# A nanobody against a bacterial stress responsive alpha-beta barrel domain protein

Target sequence: MFVHTVFFWLKHPENQADRDALRAGLESLKGINDITTAYIGVPADTRRPVIDHSYDFSLTFVFGDKDAHDRYQIHPVHLEFVSECSHLWERVQVYDAVS

Starting nanobody (VHH): QVQLQESGGGLVQAGGSLRLSCAASGRTSHIHATGWFRQAPGKEREFVAAISLDSSLTNYADSVKGRFTISRDNAKNTVYLQMNSLKPEDTAVYYCAASADDSFNFILLYWGQGTQVTVSS

Backbone model:
Amino acid sequence: MFVHTVFFWLKHPENQADRDALRAGLESLKGINDITTAYIGVPADTRRPVIDHSYDFSLTFVFGDKDAHDRYQIHPVHLEFVSECSHLWERVQVYDAVS
Amino acid sequence: QVQLQESGGGLVQAGGSLRLSCAASGRTSHIHATGWFRQAPGKEREFVAAISLDSSLTNYADSVKGRFTISRDNAKNTVYLQMNSLKPEDTAVYYCAASADDSFNFILLYWGQGTQVTVSS
């Protein structure tokens, strides 16, 4: 399996319209067929020194393999998401894992 | 920063061919995908084709499959769109777009200025 995890930091985290736009964009990605499991989230209410709760949204997508992930990366829905939403965030952080 | 420059557009008769080029400059080592979109007057922009620069996988809109071919020349930092068997409905401004991440953890889509393709019947 290939697990693609992304954390997003908004430029204006208190702007509800921006939050709604990013959430809608992230949810639209779930329709891409190569994704076998999908979670869109926000920081949980946990507070220990090791927990980074500074992000605004998280995305975890599971793919069957790296080829499925690479097809996702050039999928038109994904490219349009980046085009429409990248102005909303100031930072992203990606972790890709295999099992 | 990535800058994209399209070239190769023009006027062509139906059934003809054109090759579009998208030359990238700047921080090109962080580009992982390049694609083409098009927009006809009064219509929404639509996806045409994309290529992964990491894996060479390609994707095409159904309307262009079998007629258009996307390819790359890494030495020139250039992606090409070979357009064969052109139809009047292919008439549009064609935009190159590149998906890249930079060293500050930004994921961005960069756009070129567009090149006009006009297919006469």
């Amino acid at each position: 399996m290939f697990v693609h995890t992304v954390f997003f930091w908004l430029k204006h985290p208190e702007n509800q319209a921006d939050r709604d736009a990013l959430r809608a964009g992230l949810e639209s990605l779930k329709g891409i067929n190569d994704i076998t499991t999908a979670y869109i989230g926000v920081p949980a209410d946990t507070r220990r020194p090791v927990i980074d709760h500074s992000y605004d949204f998280s995305l975890t997508f599971v793919f069957g393999d790296k080829d499925a992930h690479d097809r996702y990366q050039i999928h038109p829905v994904h490219l349009e998401f980046v085009s429409e939403c990248s102005h909303l965030w100031e930072r992203v952080q990606v972790y890709d894992a295999v099992s | 920063q990535v800058q994209l420059q399209e070239s190769g557009g023009g006027l062509v008769q139906a059934g003809g061919s054109l090759r579009l080029s998208c030359a990238a400059s700047g921080r090109t080592s962080h580009i992982h995908a390049t694609g083409w979109f098009r927009q006809a007057p009064g219509k929404e922009r639509e996806f045409v084709a994309a290529i992964s620069l990491d894996s060479s996988l390609t994707n095409y809109a159904d309307s262009v499959k079998g007629r258009f071919t996307i390819s790359r020349d890494n030495a020139k930092n250039t992606v090409y769109l070979q357009m064969n068997s052109l139809k009047p409905e292919d008439t549009a401004v064609y935009y190159c777009a590149a998906s890249a991440d930079d060293s500050f953890n930004f994921i961005l889509l960069y756009w070129g200025q567009g090149t006009q393709v006009t297919v006469s019947s």

The site is a largely helical stretch of the target, from Asp67 to Ser86, followed by Trp89 and a strand carrying Glu90, Arg91 and Val92. The nanobody's CDR2 lies against target Asp70, Arg71 and Ile74. Its CDR3 covers target Leu79, Val82 and Ser83 and reaches the strand, while its framework meets target Pro76, Leu79, Glu80 and Ser83. Numbering is sequential along each chain, with no antibody scheme applied.

All structures here are computed, and every verdict on binding comes from a prediction rather than a measurement. Each mutant is made from, and compared with, the parent sequence, meaning the best nanobody so far.

## The CDR2 and CDR3 loops

L57S ranks far below the parent sequence. In CDR2, Leu57 rests against target Asp70 and Arg71, and with serine there the nanobody has no reliable placement. Even charged residues offer aliphatic carbon to a neighbour, and serine is probably too short and polar to cover it.

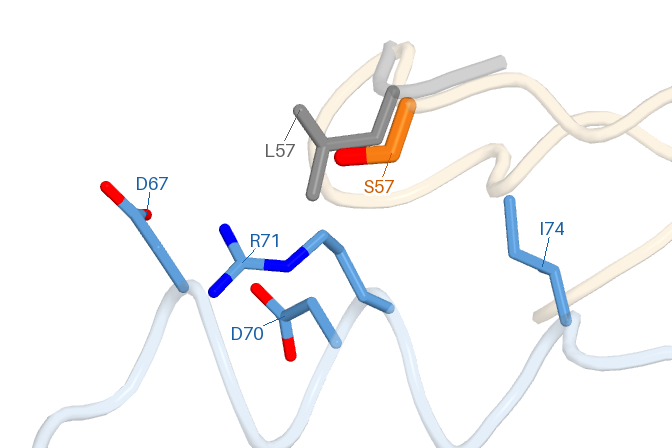
L57S beside target Asp67, Asp70, Arg71 and Ile74, with the old side chain gray, the new one orange and target residues blue. These views use one predicted model apiece and draw its polar contacts as dashes; the description keeps to bonds found in a majority of the models.

A50Q+L57Q+I107A also ranks much lower. In the parent sequence, Ala50 grazes target Ile74 and Leu79, Leu57 covers target Asp70 and Arg71, and Ile107 of CDR3 lies on target Val82 and Val92. The mutant yields no trustworthy complex. Losing two hydrophobic contacts is a plausible cause, but the three mutations cannot be judged separately.

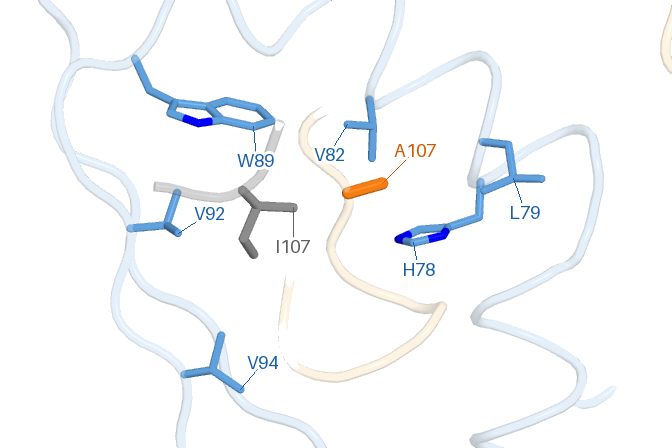
I107A, with the mutant laid onto the parent's pose, near target Leu79, Val82, Trp89 and Val92.

With S56R+F106P+L108R, predicted binding is stronger, and this mutant becomes the parent sequence. Ser56 has no lasting partner, whereas Arg56 forms salt bridges to target Asp67 and Asp70, despite the nearby positive charge of target Lys66. Phe106 lies on target Glu90 and Arg91, and Pro106 shifts to Arg91 and Val92. Residue 108 only skims target Val82 and Ser86 in either form, and binder Ser55 leaves target Asp70. The new charge pairs or a stiffer CDR3 could each contribute.

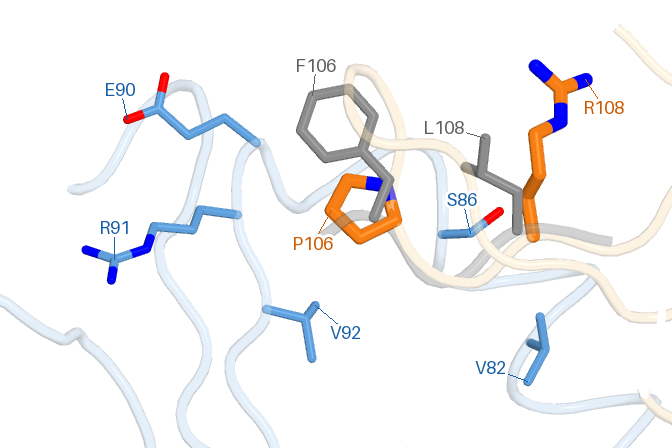
F106P and L108R with target Val82, Ser86, Glu90, Arg91 and Val92.

## The target's helical face

A50M drops far down the ranking. Ala50, at the base of CDR2, now sits against target Ile74. Methionine keeps that contact and extends to target Leu79, but binder Asn59 loses its own contact with Ile74. The larger side chain may crowd a space that alanine already fills adequately.

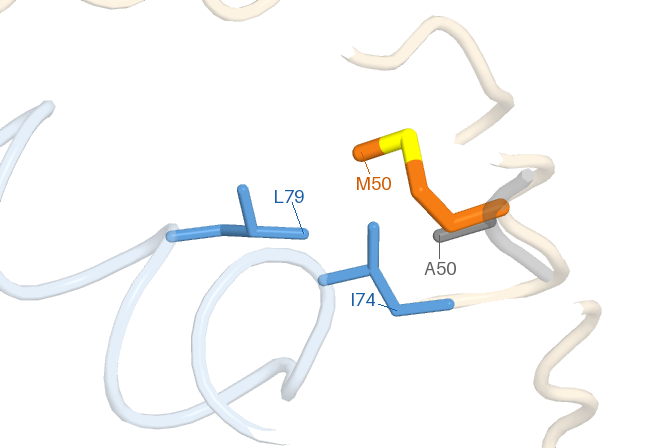
A50M next to target Ile74 and Leu79.

Predicted binding is much weaker for L109N. Leu109 of CDR3 lies across target Leu79 and Ser83. Asparagine hydrogen-bonds to the backbone of the first and to the serine, and touches target Val82. These bonds apparently fail to repay the loss of hydrophobic packing and the cost of taking an amide out of water.

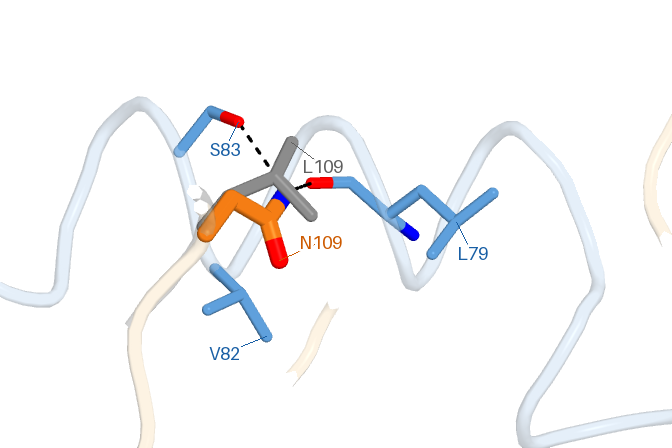
L109N with target Leu79, Val82 and Ser83.

R56K ranks lower than the parent sequence. Arginine bridges to target Asp67 and Asp70, while lysine carries the same charge but finds no stable contact. This suggests that the reach and multiple hydrogen-bond donors of the guanidinium group matter here, beyond charge alone.

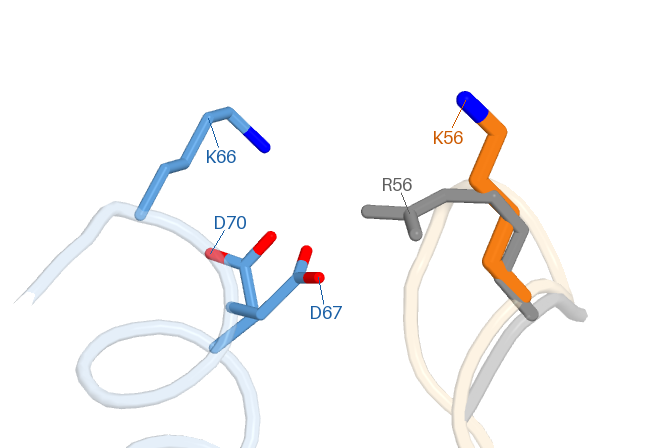
R56K near target Lys66, Asp67 and Asp70.

S52P+T58P+N59D brings a steep fall in rank. Asn59 leans on target Ile74, which Ser52 and Thr58 only brush, and the mutant cannot be placed with confidence. Two prolines may distort CDR2, and aspartate would put a charge beside a hydrophobic side chain. Their shares in the loss are unknown.

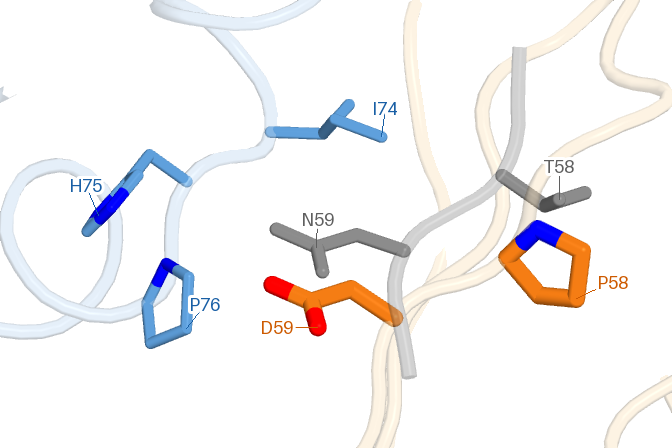
N59D and T58P with target Ile74, His75 and Pro76.

L109R makes predicted binding far weaker. Arginine retains leucine's contacts with target Leu79 and Ser83, adds Val82 and hydrogen-bonds to the Leu79 backbone. Binder Phe47 also reaches target Leu79. As with asparagine, extra contacts bring no benefit, probably because this partly hydrophobic patch is a poor home for a strongly polar group.

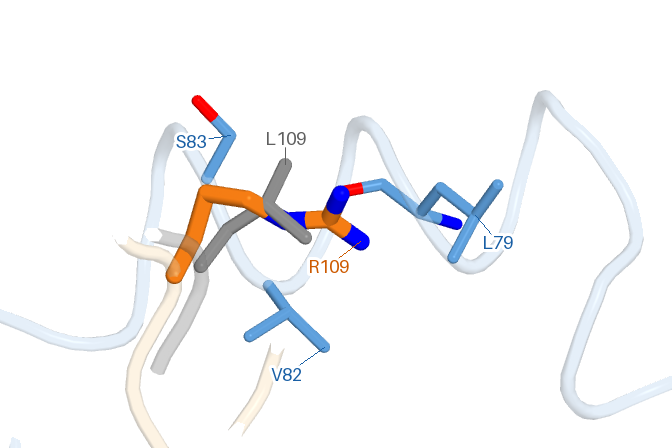
L109R against target Leu79, Val82 and Ser83.

## The target's strand and the neighbouring helices

P106W ranks far lower. Pro106 fits against Arg91 and Val92 of the target strand, whereas tryptophan gives up both and meets target Lys11. Binder Asn105 regains a backbone hydrogen bond to target Val92 that the starting design also has. The indole seems too bulky to occupy proline's place along the strand.

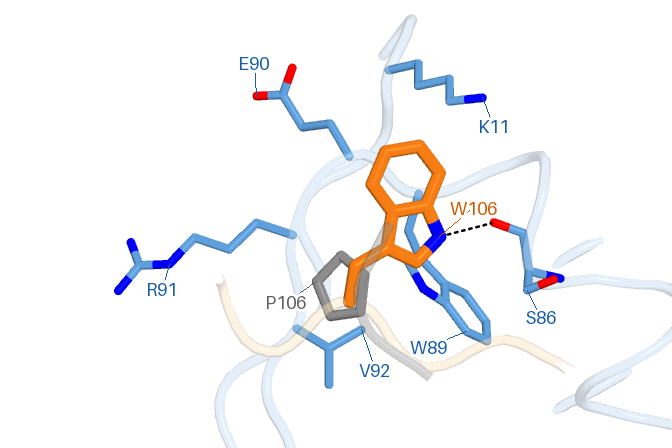
P106W among target Lys11, Trp89, Glu90, Arg91 and Val92.

For I51M+R56Q+L109Y, predicted binding is again much weaker. Residue 51 stays at the fringe of target Ile74, Gln56 lacks arginine's salt bridges, and Tyr109 lies on target Val82 and Ser83 rather than Leu79 and Ser83. Binder Phe37 also loses target Leu79, although binder Ser55 returns to target Asp70. The single mutants make positions 56 and 109 the likely causes, without separating them.

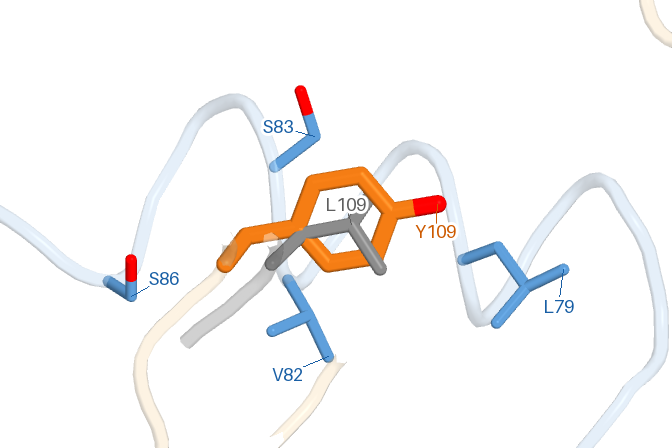
L109Y beside target Leu79, Val82, Ser83 and Ser86.

A50W+I51L+T58Y falls far behind the parent sequence. All three original residues lie near target Ile74, with Ala50 in firm contact and the others marginal. No dependable pose emerges for the mutant. Crowding by tryptophan would agree with the A50M result, though the other mutations may add to the loss.

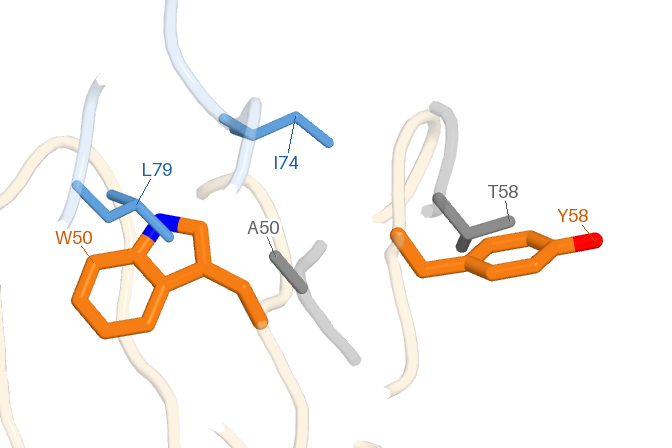
A50W and T58Y with target Ile74 and Leu79.

L57I+P106A+R108M ranks about level, and the parent sequence stays. Ile57 keeps leucine's contacts with target Asp70 and Arg71 and adds Ile74. Ala106 retains only a light touch on target Val92, and Met108 is as peripheral as arginine. Binder Leu109 gains target Val82, and binder Trp111 gains packing against target Ser83. Each mutation may be tolerated, or gains and losses may cancel.

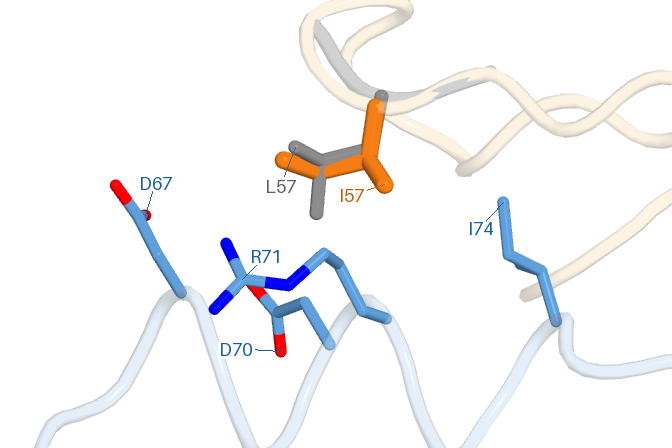
L57I in the triple mutant, with target Asp67, Asp70, Arg71 and Ile74.

## Around target Ile74, Asp70 and Trp89

N59S weakens predicted binding. Serine touches target Ile74 just as asparagine does, but framework Phe37 loses target Leu79. The local contacts do not explain the result, although a small shift of the whole nanobody might.

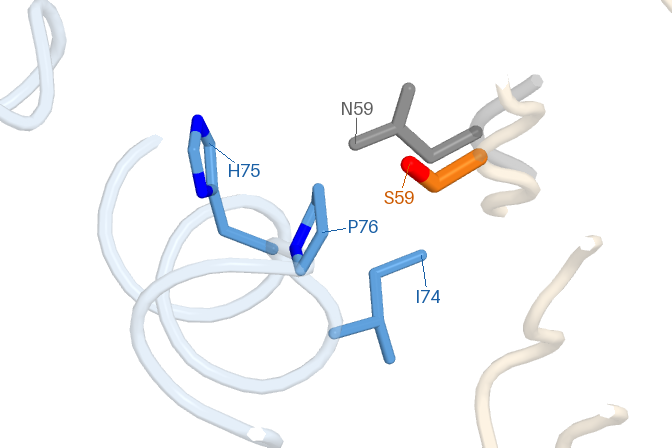
N59S near target Ile74, His75 and Pro76.

S52N ranks higher and is carried into the parent sequence. Ser52 only grazes target Ile74, and asparagine makes similarly light contact with target Asp70, Gln73 and Ile74. Meanwhile, binder Arg56 loses its bridge to target Asp67, and binder Leu57 leaves target Arg71. The longer amide may suit this polar rim, but the contacts give no clear reason for the gain.

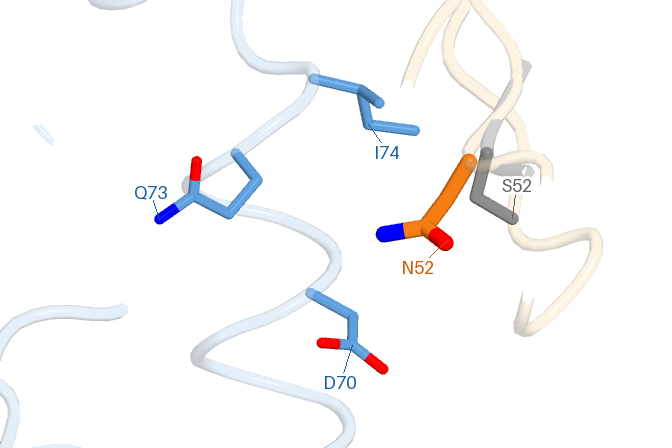
S52N facing target Asp70, Gln73 and Ile74.

I107P strengthens predicted binding further and gives the next parent sequence. Ile107 lies against target Val82 and Trp89, with a backbone hydrogen bond to the latter. Proline preserves that bond and settles on target Val92 instead. The consecutive prolines at 106 and 107 may hold CDR3 in a shape that matches the strand, lowering the cost of ordering the loop.

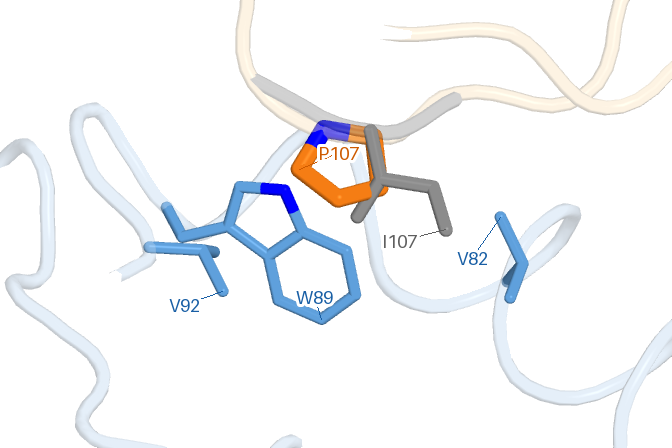
I107P with target Val82, Trp89 and Val92.

I51T+S55G+P107T ranks below the parent sequence. Residue 51 remains marginal, Gly55 loses serine's contact with target Asp70, and Thr107 keeps the bond to target Trp89 while trading Val92 for Val82. CDR2 also rearranges: Ala50 leaves target Ile74, and Asn52 loses a hydrogen bond that the parent makes to the backbone of target Asp70. Binder Leu57 moves from target Asp67 to Arg71, and binder Arg56 regains its bridge to target Asp67. Greater flexibility in both loops is a possible cause, though no single mutation can be blamed.

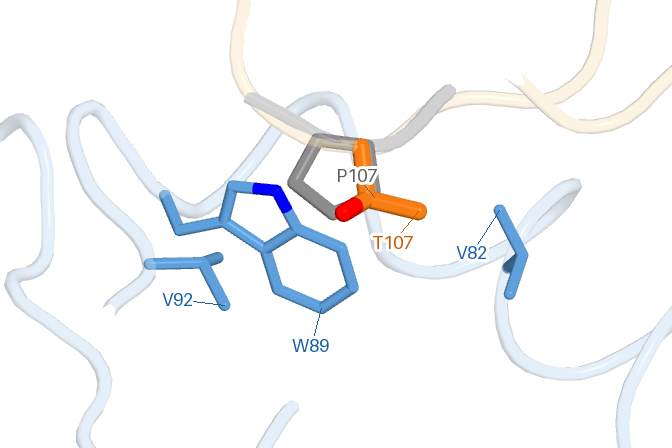
P107T beside target Val82, Trp89 and Val92.

L57I alone leaves the ranking essentially unchanged and is not retained. Leucine contacts target Asp67 and Asp70, isoleucine contacts target Asp67 and Arg71, and binder Ser55 gains a hydrogen bond to target Asp70. Taken with L57S, this suggests that position 57 needs aliphatic bulk but tolerates different branching.

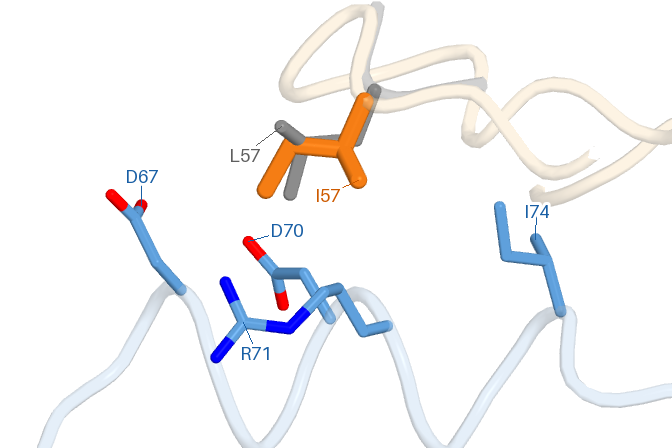
L57I as a single mutation, with target Asp67, Asp70, Arg71 and Ile74.

## The whole interface

The best design carries S52N+S56R+F106P+I107P+L108R and ranks far above the starting nanobody.

Final sequence: QVQLQESGGGLVQAGGSLRLSCAASGRTSHIHATGWFRQAPGKEREFVAAINLDSRLTNYADSVKGRFTISRDNAKNTVYLQMNSLKPEDTAVYYCAASADDSFNPPRLYWGQGTQVTVSS

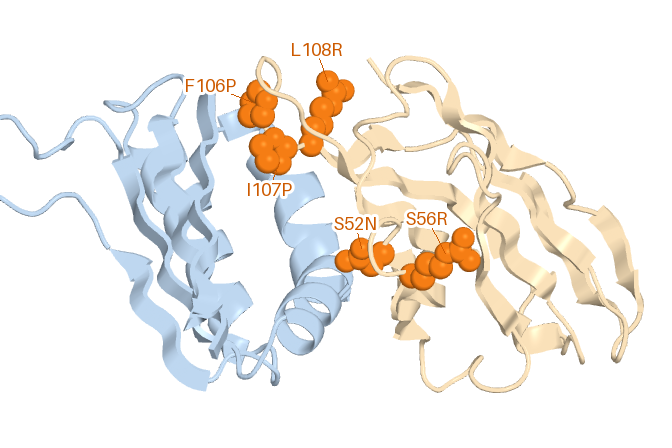
The final complex, with the target pale blue, the binder pale orange and side chains that differ from the start as orange spheres.

On the target's helical face, the predictions favor close hydrophobic fit. Binder Leu109 suits target Leu79 and Ser83, and a small Ala50 shares target Ile74 with binder Asn59, which does better than serine. The framework, never varied here, completes this surface: Phe37 on target Leu79 and Glu80, Phe47 on target Pro76, Arg45 paired with target Glu80, and Trp111 hydrogen-bonded to target Ser83.

Around target Asp67 and Asp70, the favored CDR2 has leucine or isoleucine at 57 and asparagine at 52, with Ser55 alongside. Arginine is preferred to lysine at 56, although its salt bridges are not a steady feature of the final model. Along target Trp89 to Val92, the predictions favor a compact, rigid CDR3 segment, Pro106 and Pro107, while binder position 108 appears peripheral.

The changes to avoid, by these predictions, are bulk at binder position 50, a small polar residue at 57, tryptophan at 106, and polar or charged side chains at 109, even when they add hydrogen bonds. Prolines in CDR2 are also suspect, though they are tested only in combination.